The target was a UPAR/Ly6 domain-containing protein from Tribolium castaneum.

Target sequence: MARVYSLKCYYCGSENCESPSEDNCDEEETYCVAVKIDPEKKDTDYVTAMGCATENIAKSTCRDVKQRGEGNCYDCQEDLCNEKLPELK

Starting nanobody, numbered sequentially along the chain: QVQLVESGGGLAQAGGSLRLSCAASGRTLGLDAMAWFRQPPGKEREFVAAGIWSGGSTYYADSVKGRFTISRDNAKNTVYLQMNSLKPEDTAVYYCAAGFGIGIRRDKYYLYWGQGTQVTVSS

Modelled complex:
Amino acid sequence: MARVYSLKCYYCGSENCESPSEDNCDEEETYCVAVKIDPEKKDTDYVTAMGCATENIAKSTCRDVKQRGEGNCYDCQEDLCNEKLPELK
Amino acid sequence: QVQLVESGGGLAQAGGSLRLSCAASGRTLGLDAMAWFRQPPGKEREFVAAGIWSGGSTYYADSVKGRFTISRDNAKNTVYLQMNSLKPEDTAVYYCAAGFGIGIRRDKYYLYWGQGTQVTVSS
């Protein structure tokens, strides 16, 4: 029986990403992601998320967030590599 | 913030069809995923389908694959769930949700939720 090692990522799904929990990814989710946006550009009510993603989702999400100029995003492929939210420019 | 409003629910007969709509308003930039979840009577909420704005990827629960189709209209900022070959077990409140696509099948990863629309399928 073949063993599958799943990636582990930090998770936060709404607020308070300063103390994220740990989440084990599904087999197809080979990236960790961290996202932060300032949709009103007021530097107050940020929208943030961290978690597991498939390659397609990680790359498309980060590309879209950066192209729209309202936030920042990164992805990575090591356990718990998404510990910090990205800085906004 | 983002507001999601579902419509199109109602009563259908087994074997029939319904189309649900989810209109998004407010600041949706950076929210690449839209999904449908449902909560059958007396059961926990479960994943139905999701789509990604960029790239066009779609995801379905096994119980609906081949019968339900998620699609979108970017100009209207609206997502649709076409439900064909309906069965009584499809009876549920259907919720639209929006998020970054992280954990696409798990409801805890979705940031914004609609109020729900009832779908009832009679035998």

All structures and binding outcomes described here were predicted by computer, and none was measured experimentally.

## Round 1: position 101

Alanine in place of Gly101, in the binder's CDR3, was predicted to bind worse than the parent, the best design up to that point. Glycine had only grazed the target's helical Ile57, whereas alanine packed against it. The added contact did not explain the loss, but the loop may have needed glycine's small size or backbone freedom.

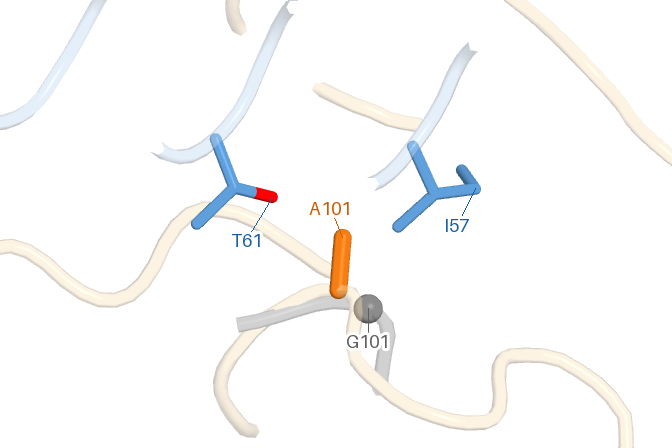
Alanine (orange) in place of Gly101 (gray), with target residues Ile57 and Thr61 (blue). Dashes in these pictures mark polar contacts in a single prediction; a bond that most other predictions lack is treated as absent in the text.

## Round 2: position 103

Methionine in place of Gly103, also in CDR3, was inferior by the score. The glycine backbone had hydrogen-bonded to the backbone of Cys52 on a target strand. Methionine could not be placed reliably, perhaps because a long side chain crowded this close approach.

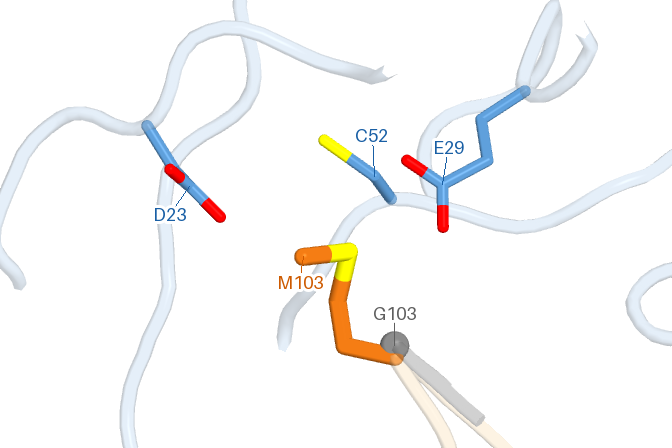
Methionine in place of Gly103, with target Asp23, Glu29 and Cys52.

## Round 3: position 101

With phenylalanine in place of Gly101, the binder was less likely to bind, by the model. Glycine's light touch on target Ile57 gave way to an uncertain pose, suggesting little room for a ring beside the helix.

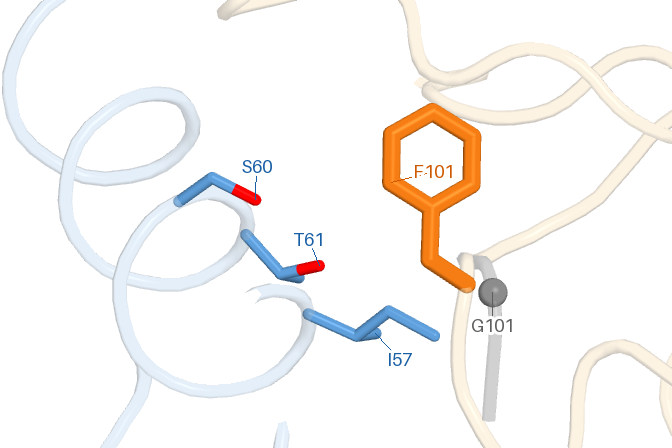
Phenylalanine in place of Gly101, with target Ile57, Ser60 and Thr61.

## Round 4: position 103

Serine in place of Gly103 was predicted to bind about as well as the parent. A hydrogen bond to target Glu29 replaced the backbone bond to Cys52, apparently an even trade for this small polar residue. Glycine was retained.

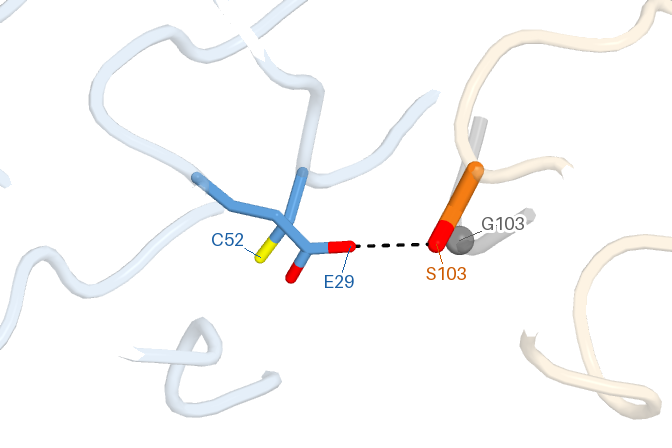
Serine in place of Gly103, with target Glu29 and Cys52.

## Round 5: position 103

Lysine in place of Gly103 was far inferior by the score. Although its charge might have suited the target's nearby Asp23 and Glu29, no dependable pose emerged to replace glycine's pairing with Cys52. Taken with methionine and serine, this pointed to a limit on side-chain size.

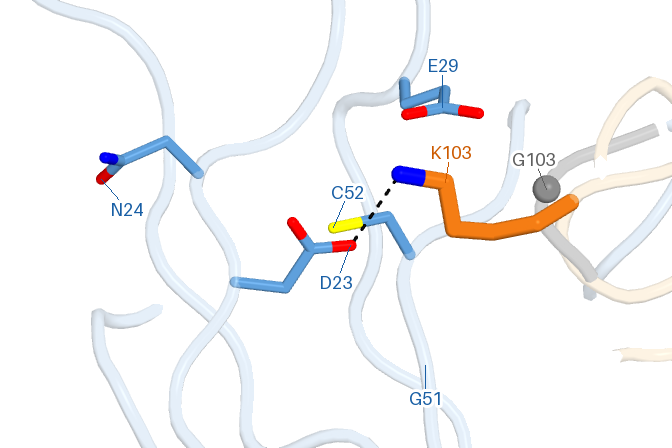
Lysine in place of Gly103, with target Asp23, Asn24, Glu29, Gly51 and Cys52.

## Round 6: position 32

Asparagine in place of Asp32, in CDR1, made the design more likely to bind, by the model. Aspartate had sat close to the like-charged Asp64 on the target helix. The neutral amide probably relieved that repulsion, and it hydrogen-bonded to target Thr61. Although binder Arg106 lost its salt bridge to target Glu29, this design became the parent.

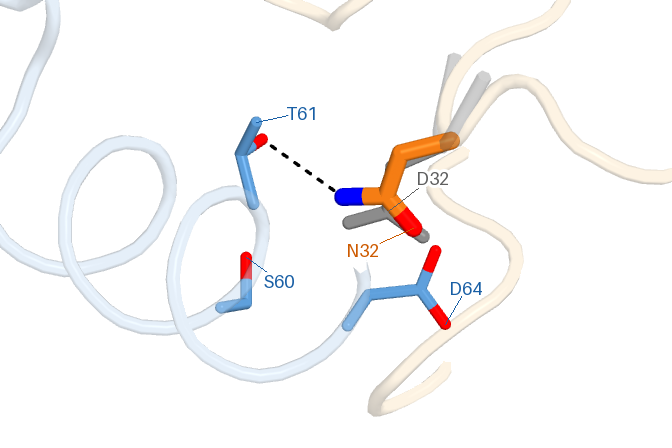
Asparagine in place of Asp32, with target Ser60, Thr61 and Asp64.

## Round 7: position 100

The design with isoleucine in place of Phe100, in CDR3, was predicted to bind worse. Phenylalanine had packed against target Val35, Ile37, Val47, Ala49 and Thr61, with a backbone hydrogen bond to Thr61. Isoleucine kept the valines and alanine and added Thr48, but lost Ile37 and Thr61, so it was probably too small to span the gap between strands and helix. Elsewhere, binder Ile102 gained contact with target Met50, and binder Ser57 lost a hydrogen bond to target Asn56.

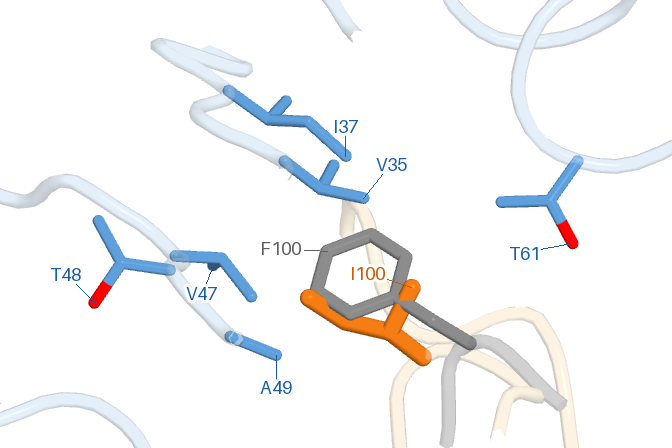
Isoleucine in place of Phe100, with target Val35, Ile37, Val47, Thr48, Ala49 and Thr61.

## Round 8: position 101

Phenylalanine in place of Gly101, now in the parent carrying Asn32, was predicted to bind much worse. Where glycine had brushed target Ile57, the ring again left the pose unresolved, consistent with crowding.

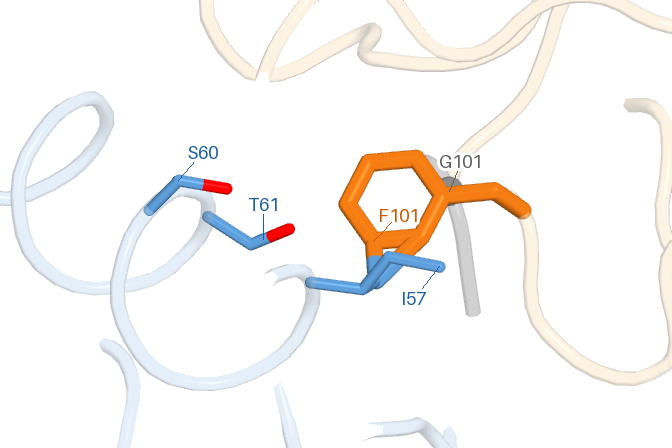
Phenylalanine in place of Gly101, beside target Ile57, Ser60 and Thr61.

## Round 9: position 32

Serine in place of Asn32 left the score essentially unchanged. The hydrogen bond to target Thr61 gave way to faint contact with Thr61 and Asp64, while binder Arg106 regained its salt bridge to target Glu29. This suggested that removing the negative charge had mattered more than asparagine's particular bond. Asn32 stayed.

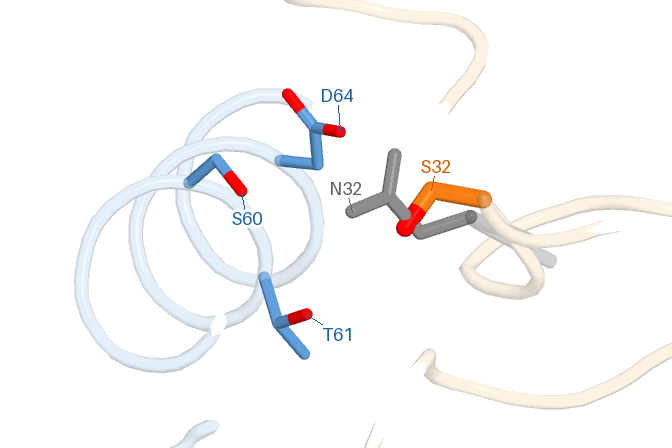
Serine in place of Asn32, with target Ser60, Thr61 and Asp64.

## Round 10: position 101

By the model, asparagine in place of Gly101 made binding far less likely. Glycine's marginal contact with target Ile57 was replaced by no trustworthy arrangement. Small, aromatic and polar replacements had all fared worse, implying that this site suited a residue without a side chain.

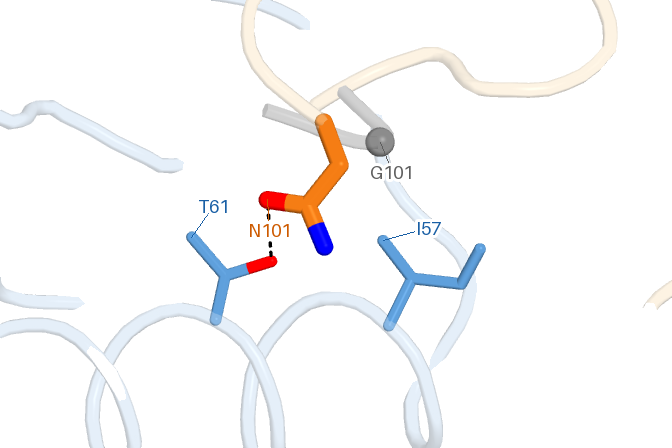
Asparagine in place of Gly101, with target Ile57 and Thr61.

## Round 11: position 28

Aspartate in place of Thr28, in CDR1, was superior by the score. Threonine had made no consistent target contact, whereas aspartate formed a salt bridge and a backbone hydrogen bond with the target's helical Arg68. This charge pairing may have anchored the loop, since binder Arg27 and Leu29 also gained packing against target Glu40 and Pro39, respectively. The bridge from binder Arg106 to target Glu29 returned, and the swap was carried forward.

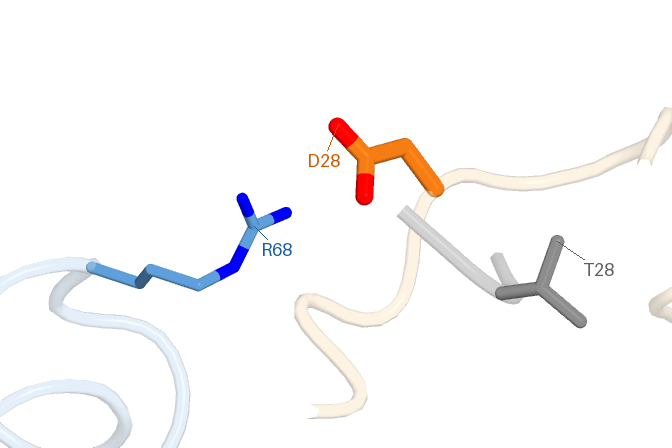
Aspartate in place of Thr28, with target Arg68 and the earlier binder overlaid on the new pose.

## Round 12: position 102

Leucine in place of Ile102, in CDR3, was predicted to bind better. Both packed against Val33, Ala49 and Gly51 on the target strands, but leucine contacted Met50 instead of Cys52. Binder Tyr109 also gained a hydrogen bond to the target's Cys52 backbone. Leucine branches farther from the main chain, which may have fitted this hydrophobic surface better and made room for the tyrosine. This design became the parent.

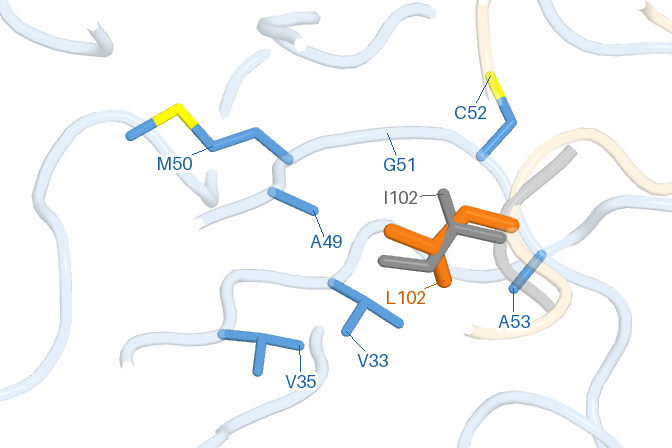
Leucine in place of Ile102, with target Val33, Val35 and Ala49 through Ala53.

## Round 13: position 29

With tyrosine in place of Leu29, in CDR1, binding was about equally likely, by the model. The ring kept leucine's packing on the target's loop residue Pro39 and extended to Val47. The extra contact brought no evident benefit, and leucine remained.

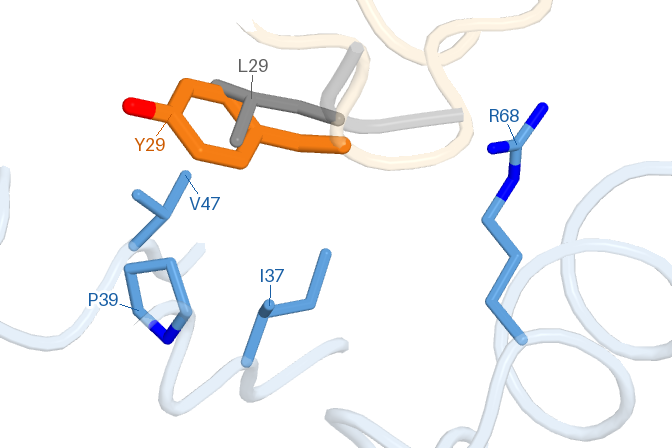
Tyrosine in place of Leu29, with target Ile37, Pro39, Val47 and Arg68.

## Round 14: position 27

Lysine in place of Arg27, in CDR1, was comparable by the score. It preserved the packing on target Pro39 and the hydrogen bond to that residue's backbone, but lost arginine's packing and salt bridge with Glu40. The Glu40 contacts therefore seemed dispensable, although the parent kept arginine.

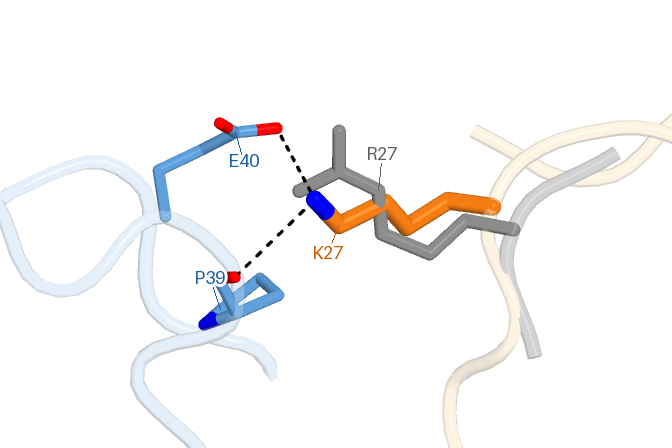
Lysine in place of Arg27, with target Pro39 and Glu40.

## Round 15: position 29

Glutamate in place of Leu29 made little difference to predicted binding. It packed against target Val47 rather than Pro39. With aliphatic, aromatic and acidic residues faring alike, the position appeared permissive, and the swap was not kept.

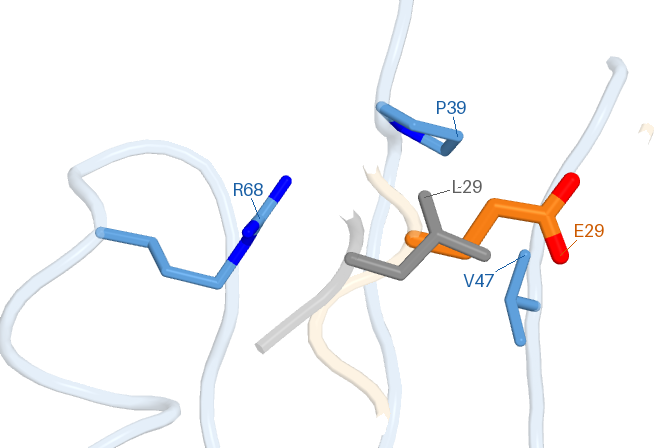
Glutamate in place of Leu29, with target Pro39, Val47 and Arg68.

## Round 16: position 57

Arginine in place of Ser57, in the binder's CDR2, was predicted to bind much as the parent did. Both residues only skimmed target Asn56, so the added length and charge apparently found no useful partner. Serine was retained.

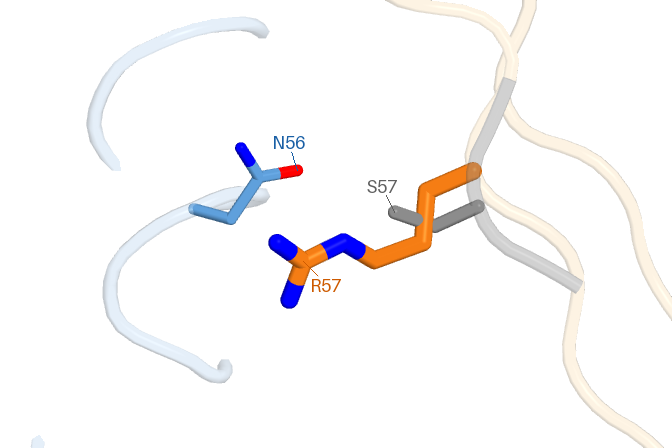
Arginine in place of Ser57, with target Asn56.

## Resulting design

The best design came from round 12 and carried aspartate in place of Thr28, asparagine in place of Asp32 and leucine in place of Ile102. It was predicted to bind far better than the starting nanobody, and its interface was modelled with confidence.

Final sequence: QVQLVESGGGLAQAGGSLRLSCAASGRDLGLNAMAWFRQPPGKEREFVAAGIWSGGSTYYADSVKGRFTISRDNAKNTVYLQMNSLKPEDTAVYYCAAGFGLGIRRDKYYLYWGQGTQVTVSS

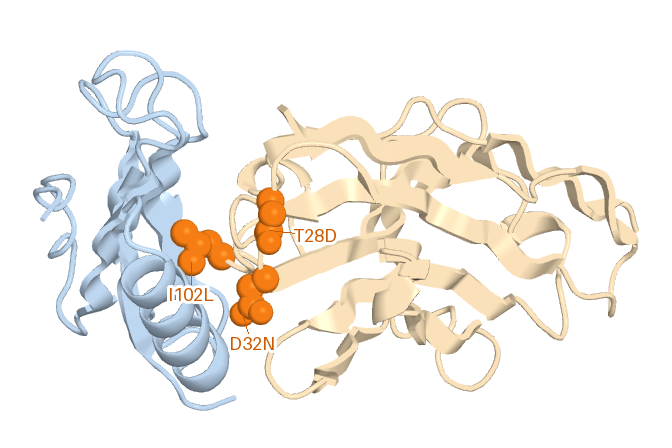
The final complex, with the target in pale blue, the binder in pale orange and side chains that differ from the start as orange spheres.

## What the predictions favored

The predictions favored a hydrophobic CDR3 anchor, with Phe100 reaching from the target's Val35, Ile37, Val47 and Ala49 to its helix, and Leu102 lying over target Val33 and Ala49 through Gly51. The neighboring binder positions needed to stay small, with glycine at 101 and glycine or serine at 103.

Farther along CDR3, Arg106, Lys108 and Tyr109 engaged the target's Asp23, with Arg106 also reaching Glu29 and the other two packing on Tyr11. These residues were never swapped, so their individual contributions remained untested.

In CDR1, the model preferred an acidic residue at 28, facing target Arg68, and a neutral polar one at 32, near target Asp64. Binder positions 27, 29 and 57 tolerated the alternatives tried. The predictions argued against a negative charge at 32, a smaller branched residue at 100, added bulk at 101 and long side chains at 103.